# Designing an antibody against a loop-rich patch on a phage decoration protein

How does an antibody hold a surface built mostly from loops? The target is the bacteriophage lambda head decoration protein D, from Vibrio, a relative of the protein that studs and stabilizes the lambda capsid. The site mixes stiff, greasy prolines (Pro51, Pro93) with positive charges (Lys30, Lys37) and negative ones (Glu50, Asp91, Glu96). A binder has to cover the prolines, answer the charges, and cope with backbone polar groups exposed between them.

The binder is an antibody Fv, a VH paired with a VL, each numbered sequentially along its chain. Its variable loops are called H1 to H3 and L1 to L3. Every structure and outcome below is computed, inferred from a model's prediction of how well the two partners fit, and nothing has been measured.

Target: MSIFSKRTEFKLASVVATNKLNQTRNIGIKSGVTGLKRGLVVIIKSTGIEPWDGTAAGKLAITIQALQEGHTSIPCLVTGGYLATQVSVGDAPINEAQKLALMASILFEGQ

Starting design: VH: EVQLVQSGAEVKKPGESLKISCKGSGYTYTGLYMHWVRQAPGQRLEWMGSIFVYTGTPAYNQKFKDRFVFSLDTSVSTAYLQISSLKAEDTAVYYCARFSAYESSYWGQGTTVTVSS VL: DIQMTQSPSSVSASVGDRVTITCSASQGIDVVVNWYQQKPGKAPKLLIYHNSKLDSGVPSRFSGSGSGTDFTLTISSLQPEDFATYYCQYIYNNIRTFGGGTKLEIK

Structure prediction before any mutation:
Amino acid sequence: MSIFSKRTEFKLASVVATNKLNQTRNIGIKSGVTGLKRGLVVIIKSTGIEPWDGTAAGKLAITIQALQEGHTSIPCLVTGGYLATQVSVGDAPINEAQKLALMASILFEGQ
Amino acid sequence: EVQLVQSGAEVKKPGESLKISCKGSGYTYTGLYMHWVRQAPGQRLEWMGSIFVYTGTPAYNQKFKDRFVFSLDTSVSTAYLQISSLKAEDTAVYYCARFSAYESSYWGQGTTVTVSS
Amino acid sequence: DIQMTQSPSSVSASVGDRVTITCSASQGIDVVVNWYQQKPGKAPKLLIYHNSKLDSGVPSRFSGSGSGTDFTLTISSLQPEDFATYYCQYIYNNIRTFGGGTKLEIK
């Protein structure tokens, strides 16, 4: 049943909303970073991406797939529209203050 | 598959300190925070706070900003709760936990701490 | 700080009864609630996540509902194994605030 292969409700649903501003890029992962799941907000640093803690300032992006074993980069939405019900910050659903913070990175809630 | 194994029960006297460990396995893709939850005998669950596993940045419930310190040793996949200047009221079961936005939760078995004079 | 008020603090009911437990948040926007069952000497067990979604393996007699500030856990037909204390848990960012608990006792 669920493709969120454990006790999850994840389906094949996309993280990305339809939008002409959508840009995706494969971005290198900071050494030692693990646990990158689909729809996670990450922060881009000179050392690579890492999960966003919900407060740090900087360029944000959203993973569009889970990290594959052995990979050192991951595709991320770097600008454009996202489906808020598919996005998490840390281990919680994205909230309104965080949606506002994402707008500074040209990431906005879409349909 | 995700398992959180906590250090064993502790019996302490007031004024002493202790450090509870919580070692995880399967850890690397199920959650980004380690949470600490306290339950005094016969009492409710109390969220003490959390630590962000990638930066080691703790966030404390205001009630637990004093005498309680969260830390990590990523080299051994272990989180720690340190309690200093123990008081009788610190007698409780202490849980570590991983929570997820869209998945199940994972709890350690609990560490019973008894502080008696 | 957002406070969770859980009621009732205890309830006595018979097997087969419908039991409703409520949880109210002091502020309503962006509130997500999980529900846990805890039996003596055990770690809590997740029942309901994200307001209304049933965790794997949890009997369908358990259901969750609510939005805004008010959330409800319902057991539609109480069974003997449902003896436990039930907690709501408010979720906002990494914050996890538990309600005061509801001790369910069988008459």
């Amino acid at each position: 049943m669920s493709i969120f292969s454990k006790r999850t409700e994840f389906k094949l649903a996309s993280v990305v909303a339809t939008n002409k501003l959508n840009q995706t890029r494969n971005i290198g992962i900071k050494s030692g970073v693990t646990g990158l799941k689909r729809g996670l907000v990450v922060i881009i640093k000179s050392t690579g991406i890492e999960p966003w803690d919900g407060t740090a300032a900087g360029k944000l992006a959203i993973t569009i797939q889970a990290l594959q074993e052995g990979h050192t980069s991951i595709p991320c939405l770097v600008t454009g529209g996202y489906l808020a019900t598919q996005v998490s910050v840390g281990d919680a659903p994205i909230n309104e203050a965080q949606k506002l913070a994402l707008m500074a990175s040209i990431l906005f809630e879409g349909q | 598959e995700v398992q959180l194994v906590q250090s064993g029960a502790e019996v302490k006297k007031p004024g002493e300190s202790l450090k509870i460990s919580c070692k995880g396995s399967g850890y690397t893709y199920t959650g980004l925070y380690m949470h600490w939850v306290r339950q005094a005998p016969g009492q409710r669950l109390e969220w003490m706070g959390s630590i962000f596993v990638y930066t080691g940045t703790p966030a404390y419930n205001q009630k637990f900003k004093d005498r309680f310190v969260f830390s990590l040793d990523t080299s051994v996949s272990t989180a720690y709760l340190q309690i200093s200047s123990l008081k009788a009221e610190d007698t409780a079961v202490y849980y570590c936990a991983r929570f997820s936005a869209y998945e199940s939760s994972y709890w350690g078995q609990g560490t019973t701490v008894t502080v008696s004079s | 700080d957002i406070q969770m008020t859980q009621s009732p603090s205890s309830v006595s009911a018979s097997v087969g009864d419908r039991v409703t437990i409520t949880c109210s948040a002091s502020q309503g926007i962006d509130v997500v609630v999980n529900w846990y069952q805890q039996k003596p000497g055990k770690a809590p067990k997740l029942l309901i996540y994200h307001n209304s979604k049933l965790d794997s393996g949890v009997p369908s007699r358990f259901s969750g509902s609510g939005s805004g500030t008010d959330f409800t856990l319902t057991i539609s037909s109480l069974q003997p194994e449902d003896f436990a204390t039930y907690y709501c848990q408010y979720i906002y960012n990494n914050i996890r605030t538990f309600g005061g608990g509801t001790k369910l006792e069988i008459k």

The starting design is the first current lead. Each round tests mutations on the current lead, and they carry forward only if the result becomes the new lead.

1. What happens when two neighbors in H3 change together, as VH A101L + Y102S? Ala101 shares a backbone-to-backbone hydrogen bond with target Asp91 and rests against Ala92 and Pro93. Tyr102 packs on Phe10 and Pro93 and hydrogen-bonds to the backbone of Thr85. The pair performs level with the current lead in silico, so the starting design stays. Leu101 keeps the Ala92 and Pro93 contacts but loses the hydrogen bond, and Ser102 only grazes Lys37. Ser is probably too small to replace the contacts of Tyr.

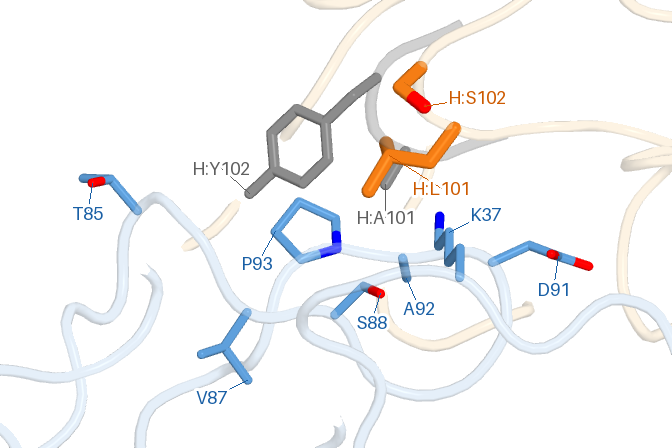
VH A101L + Y102S near target Lys37, Thr85, Asp91 and Pro93, with the old side chains gray, the new ones orange and the target blue. Only one of the repeated predictions is pictured each time, with dashes for its possible hydrogen bonds; some don't hold up in repeat predictions, and the text doesn't count them.

2. Can H3 use a negative charge? This round pairs VH S100D with VL Y92L. Ser100 lies near target Lys37 and Asp91 with little real contact, while VL Tyr92 packs on Asn95. The double mutant outperforms the current lead in silico and replaces it. Asp100 forms a salt bridge, a pairing of opposite charges, with Lys37, and VL Arg96 gains one with Asp91. VH Leu32 and Tyr33 lose their backbone hydrogen bonds to Asp91, and VL Leu92 has only slight contact with Asn95. The new charge pairing at Lys37 is a likely contributor, though the two mutations are not separated here.

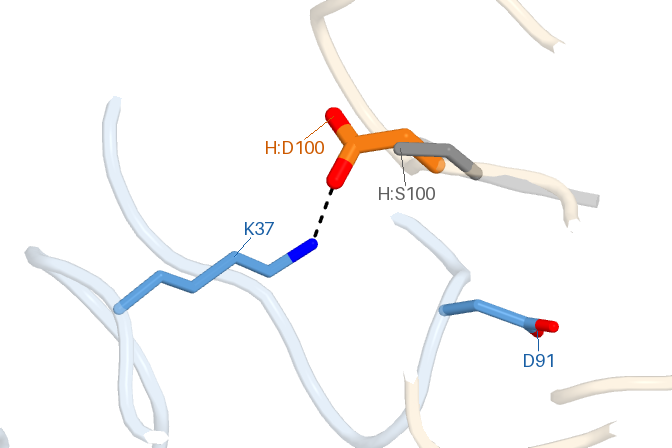
VH S100D beside target Lys37 and Asp91.

3. Would more positive charge and a larger ring suit the VH, as Y27R + Y54W + Y102R? Tyr27 has no steady contact. Tyr54 packs on target Val33, Thr34 and Pro51 and hydrogen-bonds to the Thr34 backbone. Tyr102 now packs along Thr85 to Ser88 and on Pro93, with hydrogen bonds to the backbone of Ala84 and Val87. The triple mutant is neither a better nor a poorer predicted binder, and the current lead stays. Trp54 shifts toward Lys30 and Gly32. Arg102 hydrogen-bonds to Ser88 and to the backbone of Arg38 and Gln86, but sits near Lys37, where like charges may offset those gains.

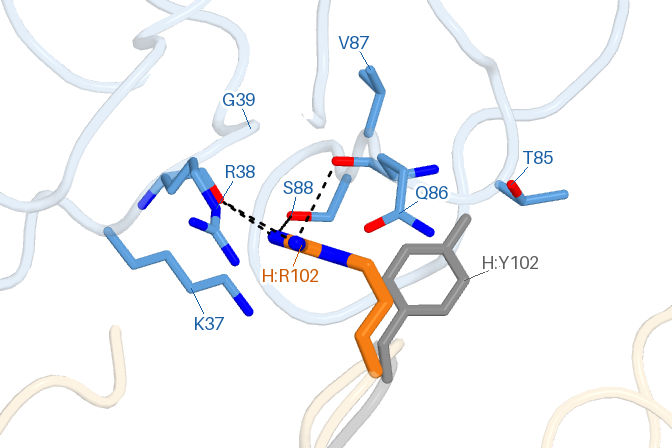
VH Y102R among target Lys37, Arg38, Gln86 and Ser88.

4. What if both chains change at once, with VH A101I and VL D30K + R96H? Ala101 has the Asp91, Ala92 and Pro93 contacts described above. VL Asp30 packs on target Asn95 and Glu96 and hydrogen-bonds to the Glu96 backbone, despite the nearby like charge. VL Arg96 pairs with Asp91. The triple mutant is expected to reduce affinity greatly, and the current lead stays. The model settles on no reliable placement, so there are no new contacts to interpret. Swapping Arg for the usually neutral His may weaken the pairing with Asp91.

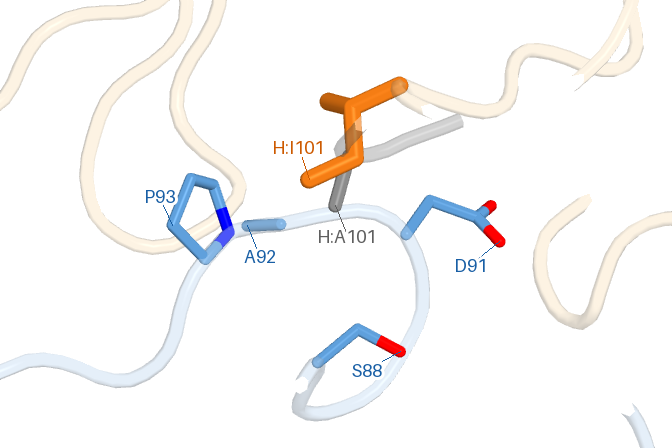
VH A101I near target Asp91, Ala92 and Pro93.

5. How much rides on one hydroxyl and one buried-looking ring? VH Y33F + F99T tests both. Tyr33 packs on target Gly90 and Asp91, and Phe99 makes only faint contact with Asp91. The pair is a far poorer predicted binder, and the current lead stays. Again the model cannot place the complex with confidence. The sparse contacts of Phe99 do not explain so large a drop, and the round cannot say which mutation matters more.

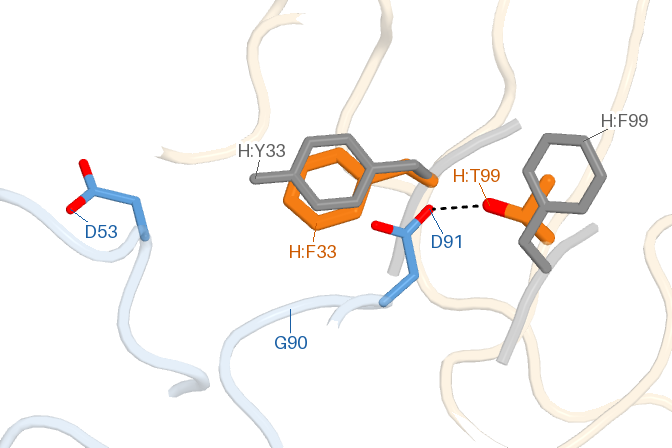
VH Y33F + F99T near target Asp53, Gly90 and Asp91.

6. Are three extra tyrosines useful, as VH F52Y + A101Y and VL D30Y? Phe52 packs on target Pro51, Ala101 sits against Ala92 and Pro93, and VL Asp30 meets Asn95 and Glu96. This version underperforms the current lead by a wide margin in silico, and the lead stays. No dependable pose emerges. One possible reason is size, since Tyr is much bulkier than the Ala it replaces at 101.

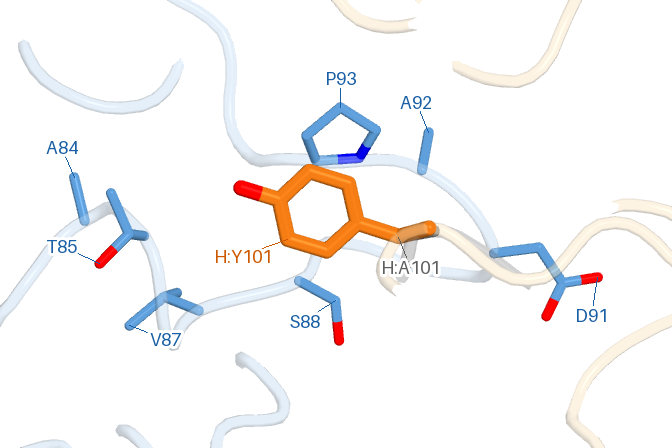
VH A101Y near target Thr85, Val87, Asp91 and Pro93.

7. What does H3 do with Ser back at position 100 and a plain ring beside it, as VH D100S + Y102F? Asp100 holds the salt bridge to target Lys37, and Tyr102 combines broad packing with hydrogen bonds to the backbone of Ala84 and Val87. The pair is a poorer predicted binder, and the current lead stays. Phe102 keeps all the packing but not the hydrogen bonds. Ser100 loses the salt bridge, as does VL Arg96 with Asp91, while Leu32 and Tyr33 regain backbone hydrogen bonds to Asp91. Losing the charge pairing at Lys37 probably contributes.

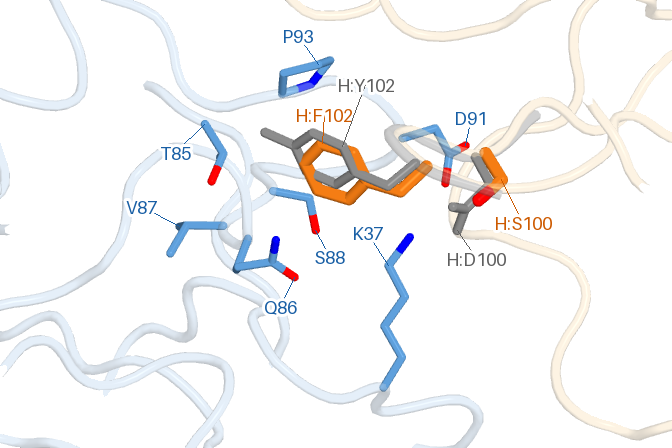
VH D100S + Y102F near target Lys37, Thr85, Val87 and Pro93.

8. Can H2 trade its rings, as VH F52Y + Y54W? Phe52 packs on target Pro51, and Tyr54 covers Val33, Thr34 and Pro51 while hydrogen-bonding to the Thr34 backbone. The swap is expected to reduce affinity, and the current lead stays. Tyr52 now hydrogen-bonds to the Pro51 backbone, while Trp54 packs on Gly32, Val33 and Pro51. Trp54 has no hydrogen bond to Thr34, which may be part of the cost.

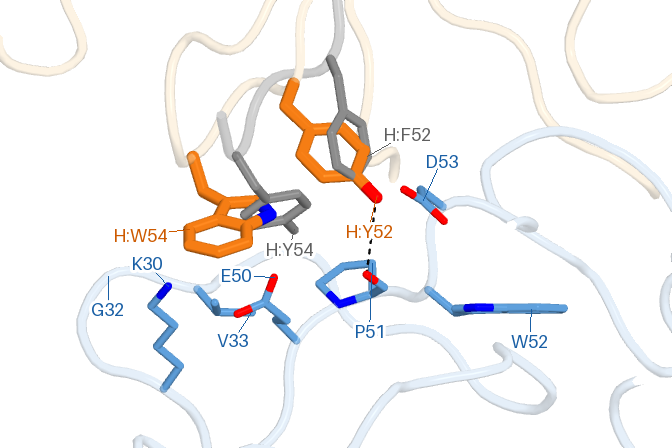
VH F52Y + Y54W near target Lys30, Val33, Glu50 and Pro51.

9. How small can the center of H3 become? VH A101G + Y102N removes a methyl group and an aromatic ring. Ala101 bonds with target Asp91 and touches Ala92 and Pro93, and Tyr102 spans Thr85 to Ser88 and Pro93. The result is a far poorer predicted binder, and the current lead stays. The whole pose shifts, leaving Gly101 just brushing Lys37 and Asn102 in faint contact with Asp91 and Ala92. Asn cannot supply the aromatic surface of Tyr, which plausibly loosens the loop's hold.

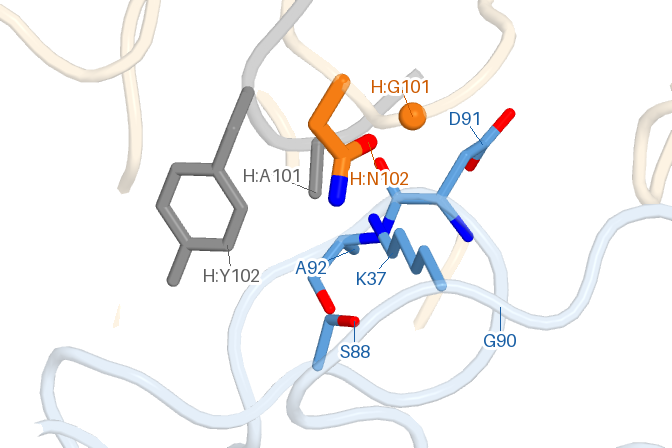
VH A101G + Y102N near target Lys37, Gly90, Asp91 and Ala92, with the old binder laid onto the new pose.

10. What if H1 gives up a greasy side chain while H3 gives up a hydroxyl, as VH L32G + Y102F? Leu32 packs on target Leu40, Pro51 and Gly90, and Tyr102 has the packing and backbone hydrogen bonds seen before. The double mutant is a better predicted binder and becomes the current lead. Gly32 has no steady contact. Phe102 still packs on Thr85, Gln86, Val87 and Pro93, and VL Asn94 gains a hydrogen bond to the Val89 backbone. On paper more contacts are lost than gained, so they do not explain the improvement.

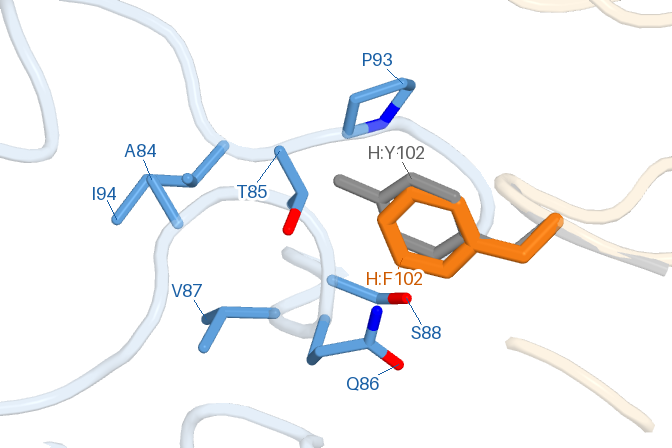
VH Y102F near target Ala84, Thr85, Val87 and Pro93.

11. Do two polar swaps, VH H35N and VL D30H, suit the acidic side of the site? His35 hydrogen-bonds to target Asp91, and VL Asp30 packs on Glu96 with a like charge close by. The pair underperforms the current lead by a large margin in silico, and the lead stays. Asn35 has no steady contact, while VL His30 still packs on Glu96. Asp91 also loses its salt bridge with VL Arg96 and finds VH Asp100 nearby instead, a like-charge approach that is probably unfavorable.

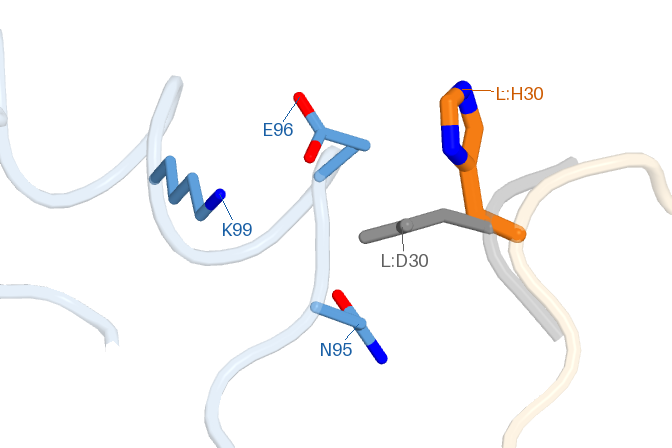
VL D30H near target Asn95, Glu96 and Lys99.

12. Is there room for larger side chains, as VH G31T and VL I91L? Gly31 has only slight contact with target Gly90 and Asp91, and VL Ile91 lightly touches Ala92 and Pro93. The pair is expected to reduce affinity, and the current lead stays. Thr31 packs on Leu36 and Pro51 and hydrogen-bonds to the Gly35 backbone, while VL Leu91 touches the same residues as before. VL Asn94 loses its hydrogen bond to Val89. H1 gains contacts overall, so the contact pattern does not account for the result.

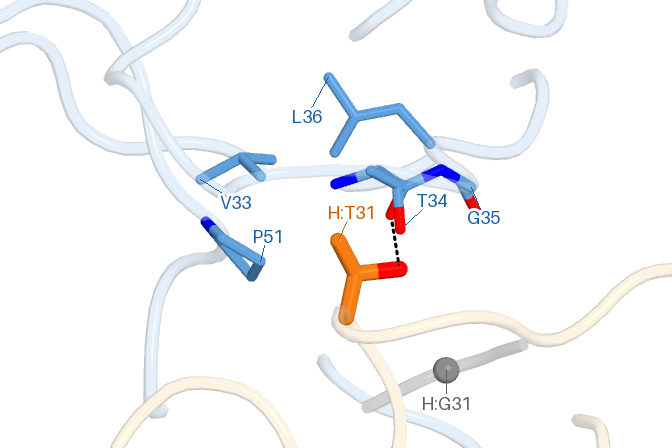
VH G31T near target Thr34, Gly35, Leu36 and Pro51, with the old binder laid onto the new pose.

13. Can three smaller side chains do the work of larger ones, as VH Y29S and VL I91V + N94S? Tyr29 has little contact with target Gly35, VL Ile91 brushes Ala92 and Pro93, and VL Asn94 hydrogen-bonds to Asp91 and the Val89 backbone. The triple mutant outperforms the current lead in silico and takes its place. Ser29 packs on Gly35 and hydrogen-bonds to its backbone, and neighboring Thr28 and Thr30 gain hydrogen bonds to Thr34. VL Val91 behaves much as Ile did, and VL Ser94 loses the hydrogen bonds of Asn. A small polar residue at 29 may let H1 sit closer to this strip, but the three mutations are not separated.

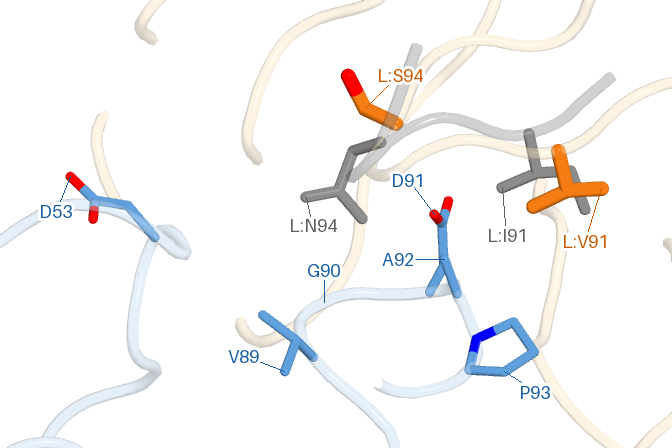
VL I91V + N94S near target Val89, Asp91, Ala92 and Pro93.

14. What does more bulk do to the VH now, as G31L + Y54W + F102Y? Gly31 makes faint contacts around target Pro51 and Gly90. Tyr54 packs on Val33, Glu50 and Pro51 and hydrogen-bonds to Glu50, and Phe102 packs from Thr85 to Val87 and on Pro93. The triple mutant is a poorer predicted binder, and the current lead stays. Leu31 packs on Leu36 and Pro51, Trp54 moves to Lys30, Gly32 and Val33, and Tyr102 regains its backbone hydrogen bonds. Thr28, Ser29 and Thr30 lose hydrogen bonds to Thr34 and Gly35, perhaps because the larger side chains disturb H1.

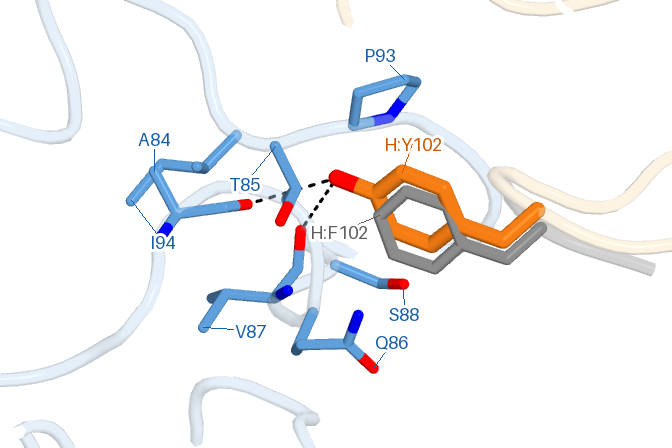
VH F102Y near target Ala84, Thr85, Val87 and Pro93.

15. Would charge help H1 and H2 grip, as VH Y27F + T28E + Y54K? Tyr27 now hydrogen-bonds to the target Gly35 backbone, Thr28 bonds to Thr34 through its own backbone, and Tyr54 packs on Val33, Glu50 and Pro51. The triple mutant is expected to reduce affinity greatly, and the current lead stays. Phe27 has no steady contact, and Glu28 keeps the backbone bond. Lys54 gains a salt bridge to Glu50 but sits close to Lys30, whose like charge may undercut it.

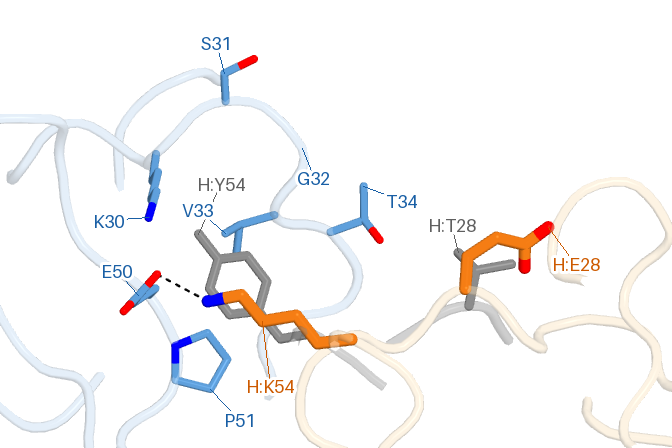
VH T28E + Y54K near target Lys30, Val33, Thr34 and Glu50.

16. Does Arg manage the same spot differently, as VH S29H + Y54R? Ser29 packs on target Gly35 and hydrogen-bonds to its backbone, and Tyr54 has its packing and its hydrogen bond to Glu50. The pair is a far poorer predicted binder, and the current lead stays. His29 still packs on Gly35 without the hydrogen bond. Arg54 pairs with Glu50 but, like Lys, lies near Lys30 and gives up the packing on Val33 and Pro51. That lost nonpolar contact probably matters.

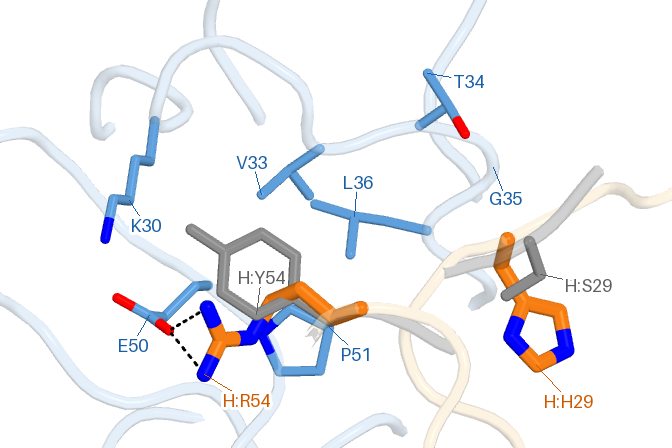
VH S29H + Y54R near target Lys30, Val33, Gly35 and Glu50.

17. Can a branched side chain stand in for a ring, as VH F99I with VL L92Y? Phe99 barely reaches target Asp91, and VL Leu92 has similarly slight contact with Asn95. The pair underperforms the current lead by a wide margin in silico, and the lead stays. The model finds no trustworthy pose. The faint contacts at either position do not explain the size of the loss.

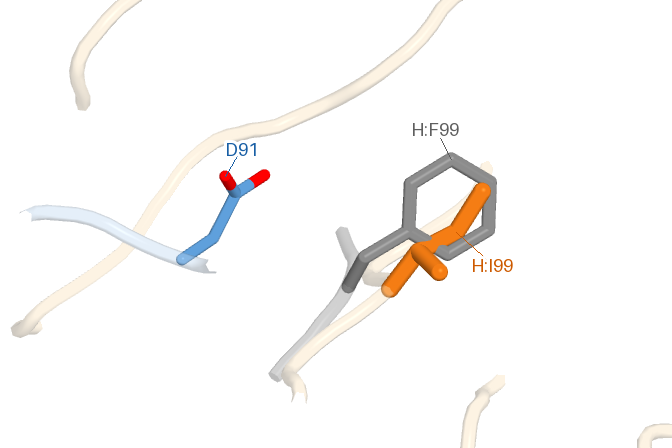
VH F99I near target Asp91.

The best design overall is therefore the lead from round 13. Compared with the start, it carries VH Y29S + L32G + S100D + Y102F and VL I91V + Y92L + N94S, and it is a far better predicted binder.

Final design: VH: EVQLVQSGAEVKKPGESLKISCKGSGYTSTGGYMHWVRQAPGQRLEWMGSIFVYTGTPAYNQKFKDRFVFSLDTSVSTAYLQISSLKAEDTAVYYCARFDAFESSYWGQGTTVTVSS VL: DIQMTQSPSSVSASVGDRVTITCSASQGIDVVVNWYQQKPGKAPKLLIYHNSKLDSGVPSRFSGSGSGTDFTLTISSLQPEDFATYYCQYVLNSIRTFGGGTKLEIK

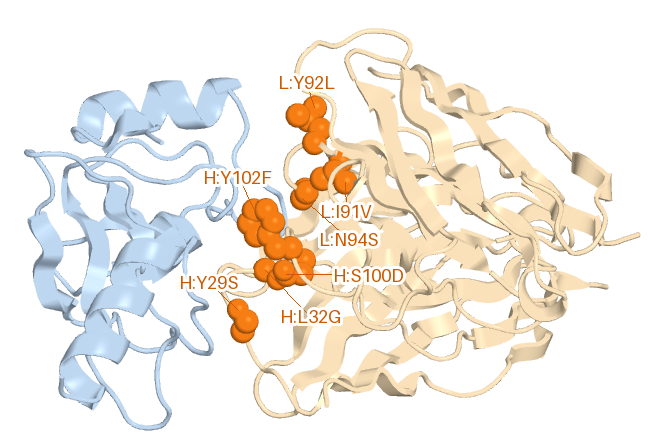
The whole final complex, with the target pale blue, the binder pale orange, and the side chains that differ from the start as orange spheres.

## What this target wants from a binder

The predictions favor charge pairing at the center of the site. VH Asp100 faces target Lys37, and the version with Ser back at that position is poorer, though another mutation came with it. Target Asp91 is met by VL Arg96 and VH His35, and the rounds that replace either one lose heavily, always in company.

Around those charges, the predictions favor aromatic side chains. VH Phe52 covers Pro51. At VH 54, Tyr suits the patch of Val33, Glu50 and Pro51. Trp there ties once and loses twice, while Lys and Arg lose badly despite pairing with Glu50. At VH 102, Phe or Tyr packs along Thr85 to Val87 and on Pro93. Phe is in the best design, but the evidence between the two is mixed, and Ser and Arg each appear in a round that ties.

Small residues suit the tight places. VH Ala101 is best left alone, since its replacements never improve on it. Gly at VH 31 and 32 and Ser at VH 29 accompany the best predictions, with H1 hydrogen-bonding along Thr34 and Gly35.

Some positions matter more than their contacts suggest. Both replacements of VH Phe99 come with a collapse in the prediction, as do all three of VL Asp30, even though Asp30 sits near the like-charged Glu96. The things to avoid are extra positive charge near Lys30, bulk at VH 31 or 101, and changes at VH 99 or VL 30. Because every round combines mutations, these are leanings to test one at a time.